Biochemist: A phenylalanine stands out on the last strand of this target, a gammaproteobacterial glutamine--fructose-6-phosphate transaminase (isomerizing), or possibly one domain of it.

The target sequence is: MVFRGLLDNPFEVREGLLESGYPYLQTDGSLVYNSINRYLSIEGIEPLEAIKIALPRLNGRFAIMALVAQGNLLIAARRGCELALSLHEEGYYFSSEAQVLSTFSKNVIQLEEGTPAVLRFVKP

The starting minibinder, 86 residues long, is: SISFEFREASEEEREELAEKIIEKAPEKYKEKAKELAEKIKNAKNLRQYAVYTFQFLSFWKETGGDLDESPEDLLEKYGMKITVDQ

Predicted complex (target, then binder):
């Protein structure tokens, strides 16, 4: 997991996660990730649906990127911070400065605020 | 929101995509289109194929090639599903 920023409502987020069995003491990054992850654990849920449920409850300025499902699923979201993501043969690159990534790669995705991104590799 | 889903493409699908890329590319970009087409045909695994089809998407948006359909719709036929949801 990679995280930048701060939550404005960490206590409210902590209370919600306690009800789901998460630890009370967490970093802001863990709070954001676990707020998404609690919904990712629902059987049959689409990853983008899980993020869309979680994001409205997260106030602040942040960017997050996480690999899940043994690297076959990438999730990314932002609010108030820029986030750009690029896909390479060796892995994923991310930056708060999309122009820097555009200099190195043409495979750049610029995330829109409140509009999460999902990358999934489907194995046969 | 935006979602990318990559599946394996058959050898026939890769060859068809490669031919379309070359055929439909602007004349002044034909050499670059041929390079991308070769990479797509010769991809060793799903990650390489995903990288090369994403490079094609970026190339097409920059050069303004003339397709009868969007590059996203074309790529969906060849293993790269893009869903844009507002």

How do they meet?

Structural biologist: Every structure here, and every gain, loss or tie, is a computed estimate rather than a measurement. That phenylalanine is target F121. The binder's first strand pairs with the target strand carrying it, through backbone hydrogen bonds from P116 to V122. The binder's third helix lies across F121, L87, E89 and N107, and binder D85 forms a salt bridge with target K52.

Biochemist: Taking the best design so far as the parent each time, what does F6M+L46A do?

Structural biologist: It comes out behind in the prediction. Binder F6, on the first strand, and L46, on the third helix, both rest against target F121. The mutant has no reliable pose, so thinning that hydrophobic cover is only a plausible cause, and neither mutation can be singled out.

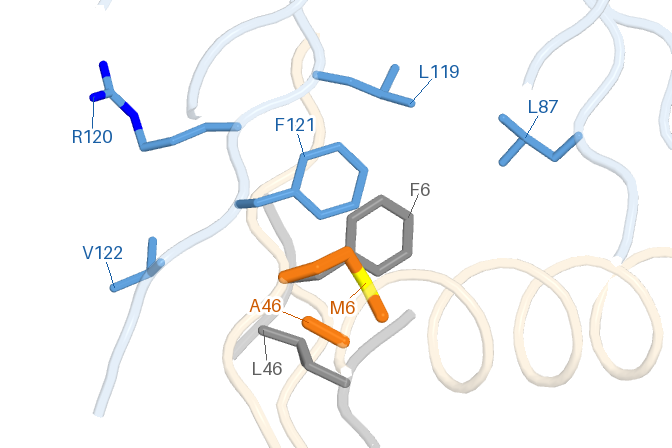
F6M+L46A near target L87, L119 and F121, with old side chains gray, new ones orange and target residues blue. Dashes in these pictures mark polar contacts in a single prediction; the text counts only contacts that most of the models share.

Biochemist: And S1G, at the binder's N-terminus?

Structural biologist: Predicted binding is much stronger, and this becomes the parent. The serine lay against target L48 and P116, whereas glycine only grazes them and T115. Glycine may let the strand end settle more freely, but the contacts don't explain so large a gain.

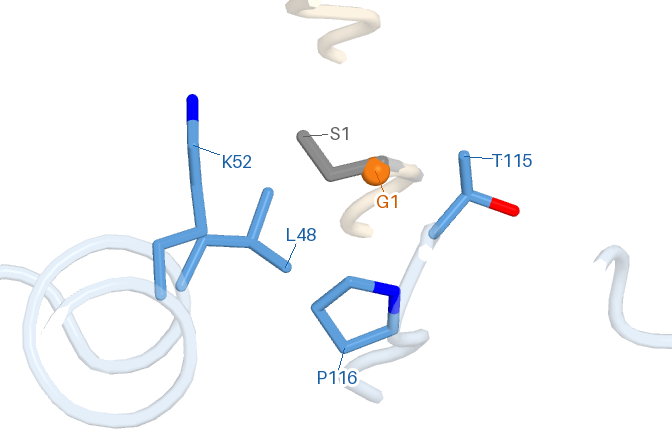
S1G beside target L48, T115 and P116.

Biochemist: How about R7K+L46Y?

Structural biologist: The calculation strongly disfavors it. Binder R7, in a loop, only brushed target V122, while L46 sat against F121. Tyrosine might crowd that spot, but the mutant cannot be placed with confidence, and the lysine could contribute too.

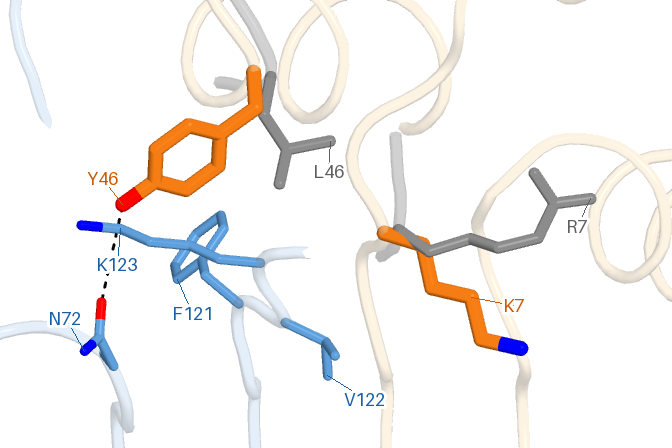
R7K+L46Y near target F121, V122 and K123.

Biochemist: What about D85N, on the second strand?

Structural biologist: It is a poorer predicted binder. Asparagine has nearly the shape of aspartate but no charge, so the salt bridge to target K52 gives way to glancing contact with K52 and L48. The charge seems to be what counts.

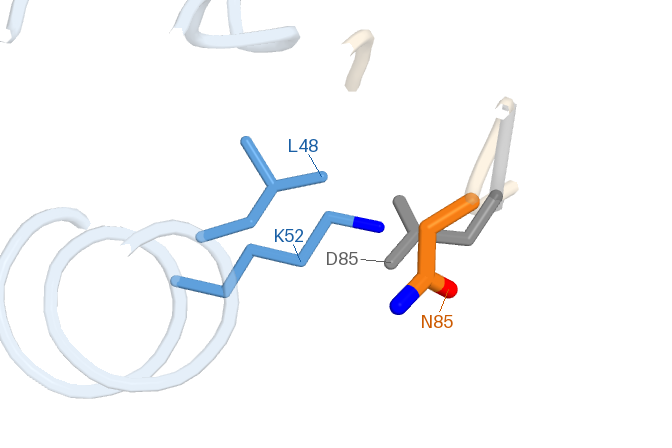
D85N with target L48 and K52.

Biochemist: Does Q55Y, on the third helix, change anything?

Structural biologist: Predicted binding is about the same, so the parent stays. The backbone hydrogen bond to target N107 remains and the ring leans on K106 and N107, while binder R47 loses touch with target E89. Those changes may cancel.

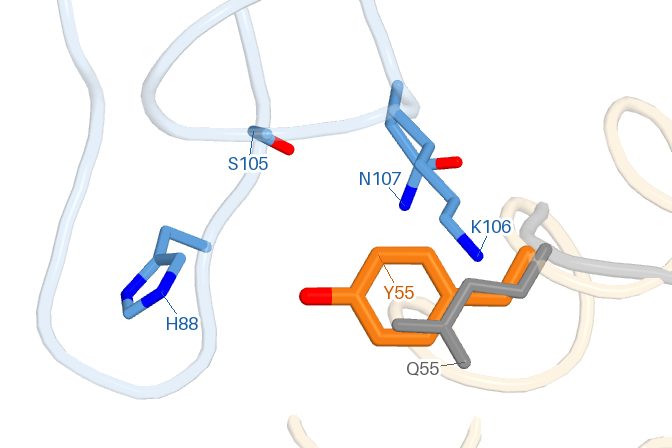
Q55Y alongside target K106 and N107.

Biochemist: What happens with F6L?

Structural biologist: It is predicted to bind more weakly. Leucine keeps the backbone bonds to target R120 and V122 and still touches F121. The losses are in the helix, where binder A50 leaves F121, V51 leaves E89, and R47 drops its hydrogen bond to the H88 backbone. The phenyl ring may help seat that helix.

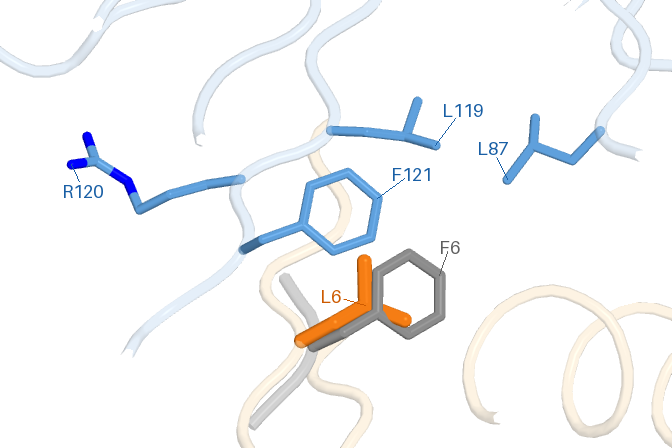
F6L among target L87, L119, R120 and F121.

Biochemist: And F54M, in the third helix?

Structural biologist: That comes out ahead in the prediction and is carried forward. Methionine keeps the ring's contacts with target N107 and I109 and also reaches L87, probably because a flexible chain follows this surface better. Binder Q48 gains a hydrogen bond to target E89, although binder E5 loses its salt bridge with R120.

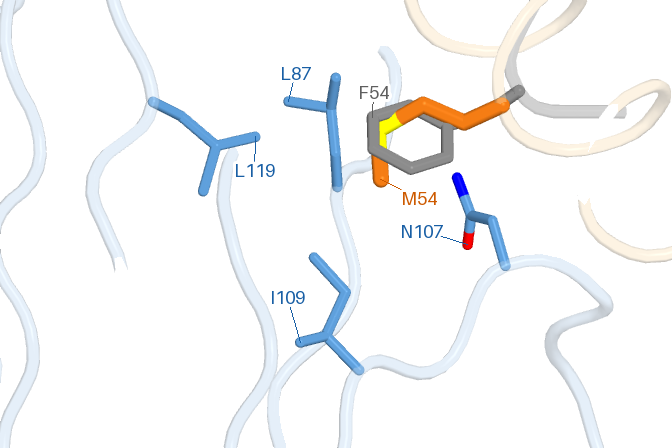
F54M with target L87, N107 and I109.

Biochemist: How does S3M+V51S fare?

Structural biologist: The calculation favors it, making it the new parent. On the first strand, S3 touched only target L48, while methionine extends to V118 and R120. In the helix, V51 lay against target L87, H88 and E89. Serine hydrogen-bonds to the L87 and E89 backbone, and its own backbone bonds to N107. The E5 salt bridge returns, while the Q48 hydrogen bond and some helix packing go. Either mutation could account for the gain.

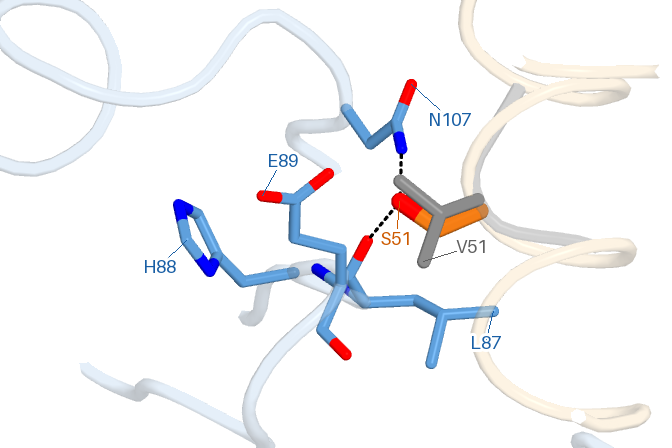
V51S beside target L87, H88, E89 and N107.

Biochemist: What of Y52F+S58N, both in that helix?

Structural biologist: This mutant is predicted to bind more tightly and takes over as parent. Phenylalanine gives up the tyrosine's hydrogen bond to target E89 but stays against it, and binder Q55 now bonds to E89 instead. The longer N58 keeps the serine's bond to the target K106 backbone and adds one to N107. That polar network may outweigh lost packing, such as binder M54 against I109, but the credit belongs to the pair.

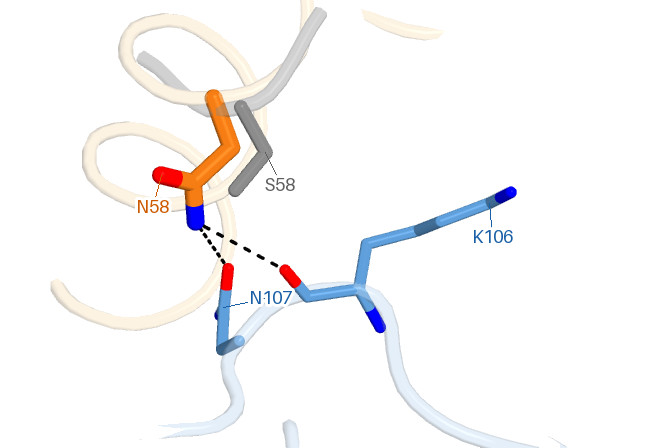
S58N next to target K106 and N107.

Biochemist: What does F6Y do?

Structural biologist: Predicted binding is much weaker. Tyrosine retains the strand pairing and target F121 but loses L87, which the parent's ring touches. Binder S51 also loses its L87 packing and a hydrogen bond to N107, and Q55 lets go of E89. The hydroxyl probably fits poorly in these nonpolar surroundings and shifts the helix.

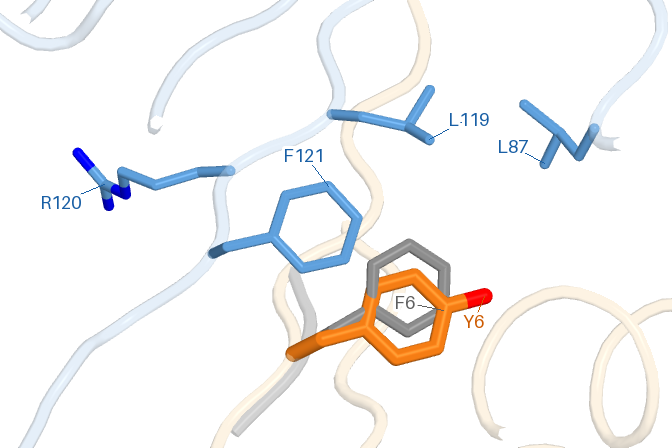
F6Y among target L87, L119, R120 and F121.

Biochemist: And Q86N, at the C-terminus?

Structural biologist: The prediction is essentially unchanged, and the parent stands. Glutamine hardly reached target K52. The mutant bonds to it through the binder backbone, but an exposed bond at a chain end probably adds little.

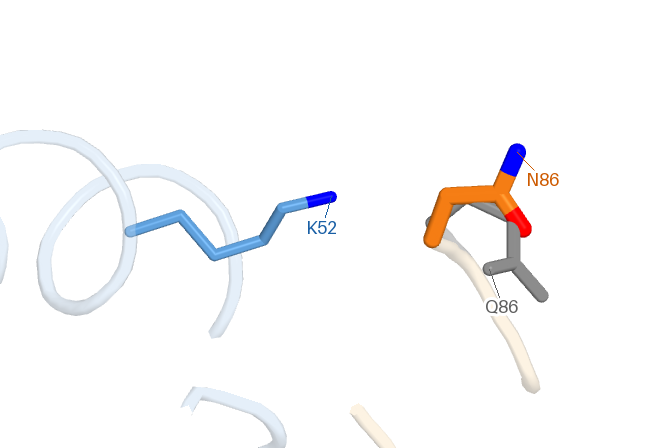
Q86N near target K52.

Biochemist: How does M3D+Q55S compare?

Structural biologist: It falls far behind in the prediction. Aspartate forms a salt bridge with target R120, but loses the methionine's contact with P47 and puts a negative charge near E46. S55 still bonds to target N107 but no longer to E89. Charge repulsion, reduced packing and the missing bond could all contribute.

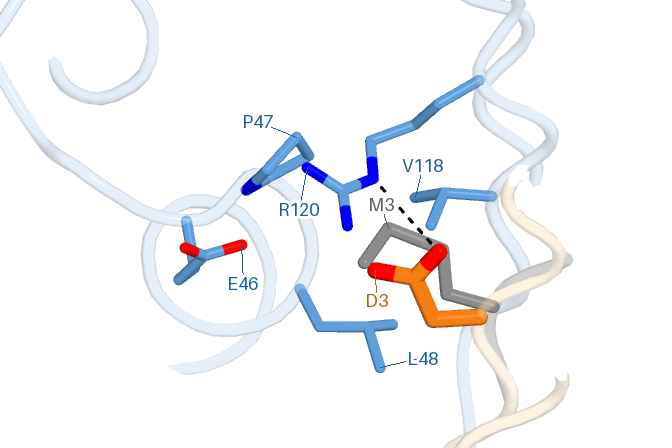
M3D with target E46, P47, L48, V118 and R120.

Biochemist: What about T83V, on the second strand?

Structural biologist: The calculation has it level with the parent, which is retained. Threonine and valine are similar in shape, and each only skims target L48, so the hydroxyl seems to matter little.

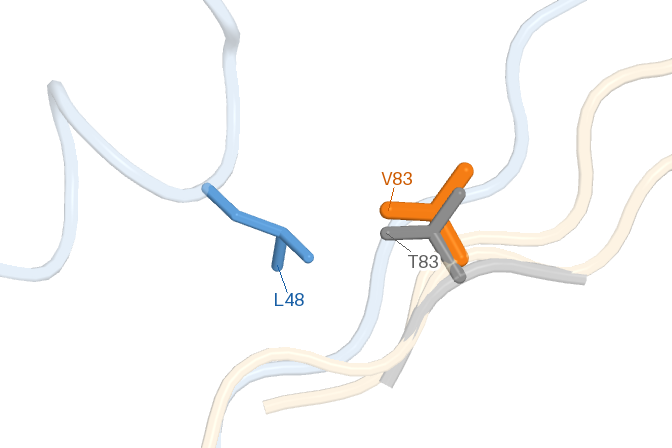
T83V near target L48.

Biochemist: And F4M+D85M?

Structural biologist: The pair is disfavored by the calculation. On the first strand, M4 preserves the phenylalanine's contacts with target I109 and L119 and its backbone bonds. M85 stays against target L48 but cannot form the K52 salt bridge. Given D85N, the lost charge is a likely cause, though F4M may have its own cost.

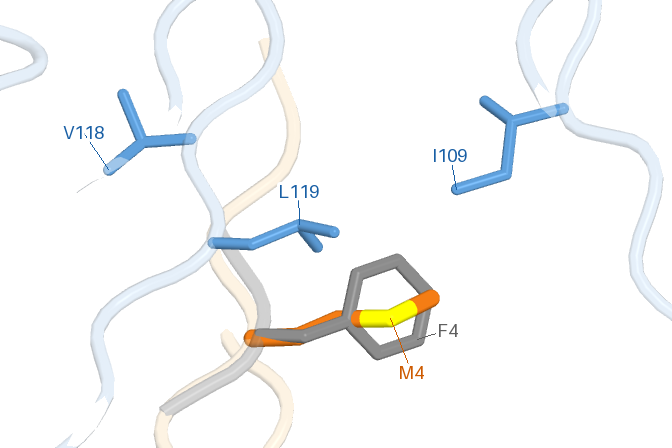
F4M with target I109, V118 and L119.

Biochemist: Where does Q55R land?

Structural biologist: It is a poorer predicted binder than the parent. Arginine turns the hydrogen bond with target E89 into a salt bridge and keeps the backbone bond to N107, and binder K39 pairs with E89 too. The contacts don't explain the loss, but a salt bridge is no guarantee of improvement.

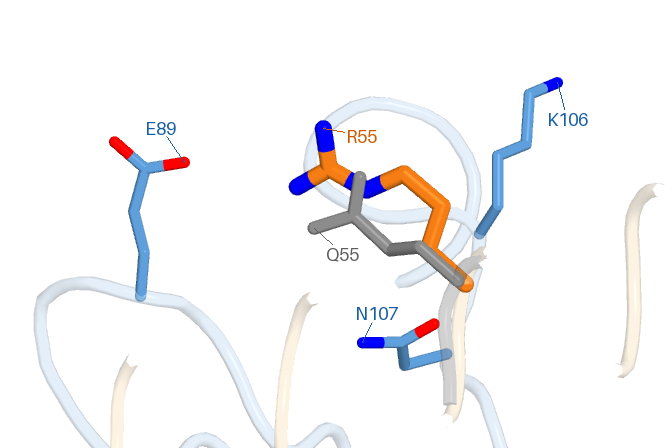
Q55R with target E89, K106 and N107.

Biochemist: What does E5Q do on the first strand?

Structural biologist: Predicted binding holds about steady, so the parent remains. Glutamine still lies along target R120 and V122, and a hydrogen bond to R120 replaces the salt bridge. This charge appears dispensable, unlike that of binder D85.

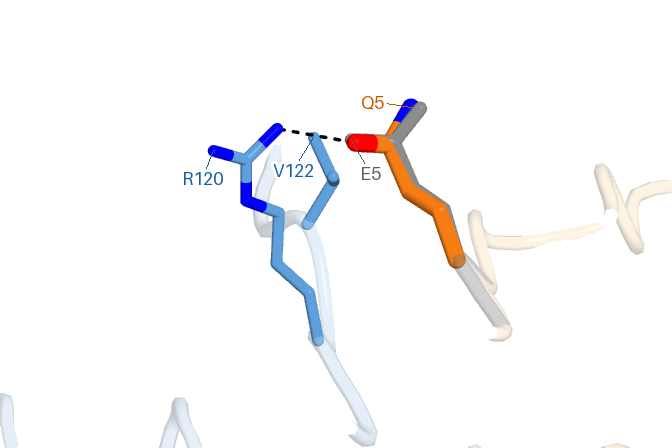
E5Q beside target R120 and V122.

Biochemist: And T83I?

Structural biologist: It ties with the parent in the prediction and is not kept. Although larger, isoleucine only grazes target L48, as threonine and valine do, which suggests this position is peripheral.

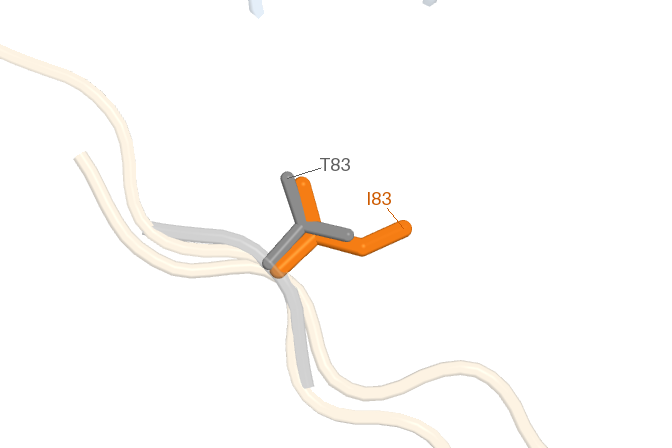
T83I, with no target residue close enough to be drawn.

Biochemist: Which design is best overall?

Structural biologist: The one carrying S1G+S3M+V51S+Y52F+F54M+S58N. It is a far better predicted binder than the start, and its interface is modelled with confidence.

Its sequence is: GIMFEFREASEEEREELAEKIIEKAPEKYKEKAKELAEKIKNAKNLRQYASFTMQFLNFWKETGGDLDESPEDLLEKYGMKITVDQ

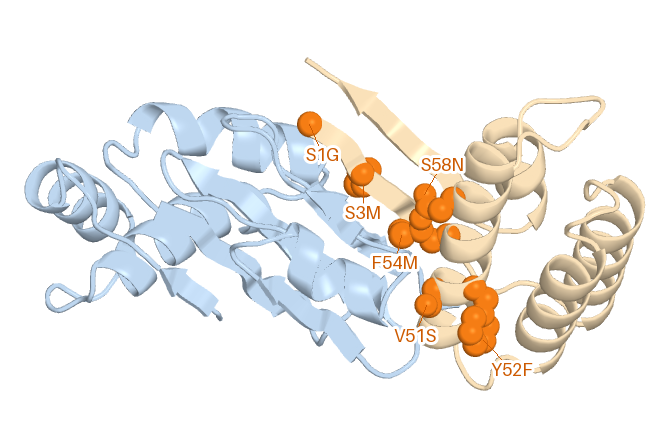
The whole final complex, with the target pale blue, the binder pale orange and side chains that differ from the start as orange spheres.

Biochemist: So what does this target want from a binder?

Structural biologist: The predictions favor a strand that pairs through binder I2, F4 and F6 with the target's P116 to V122 stretch, preceded by glycine at position 1. Position 6 favors phenylalanine against target F121 and L87, with leucine and especially tyrosine disfavored. Methionine at binder 54 suits target L87 and N107, and aspartate at 85 supplies a negative charge for K52.

From paired mutations, and so less certainly, they favor methionine at binder 3, leucine at 46, phenylalanine at 52, and the polar S51 and N58, which join Q55 in hydrogen bonding around target E89, K106 and N107. Binder positions 5, 83 and 86 tolerate conservative changes. The predictions argue against neutralizing D85, putting arginine at 55 and, more tentatively, placing an acid at 3 beside target E46.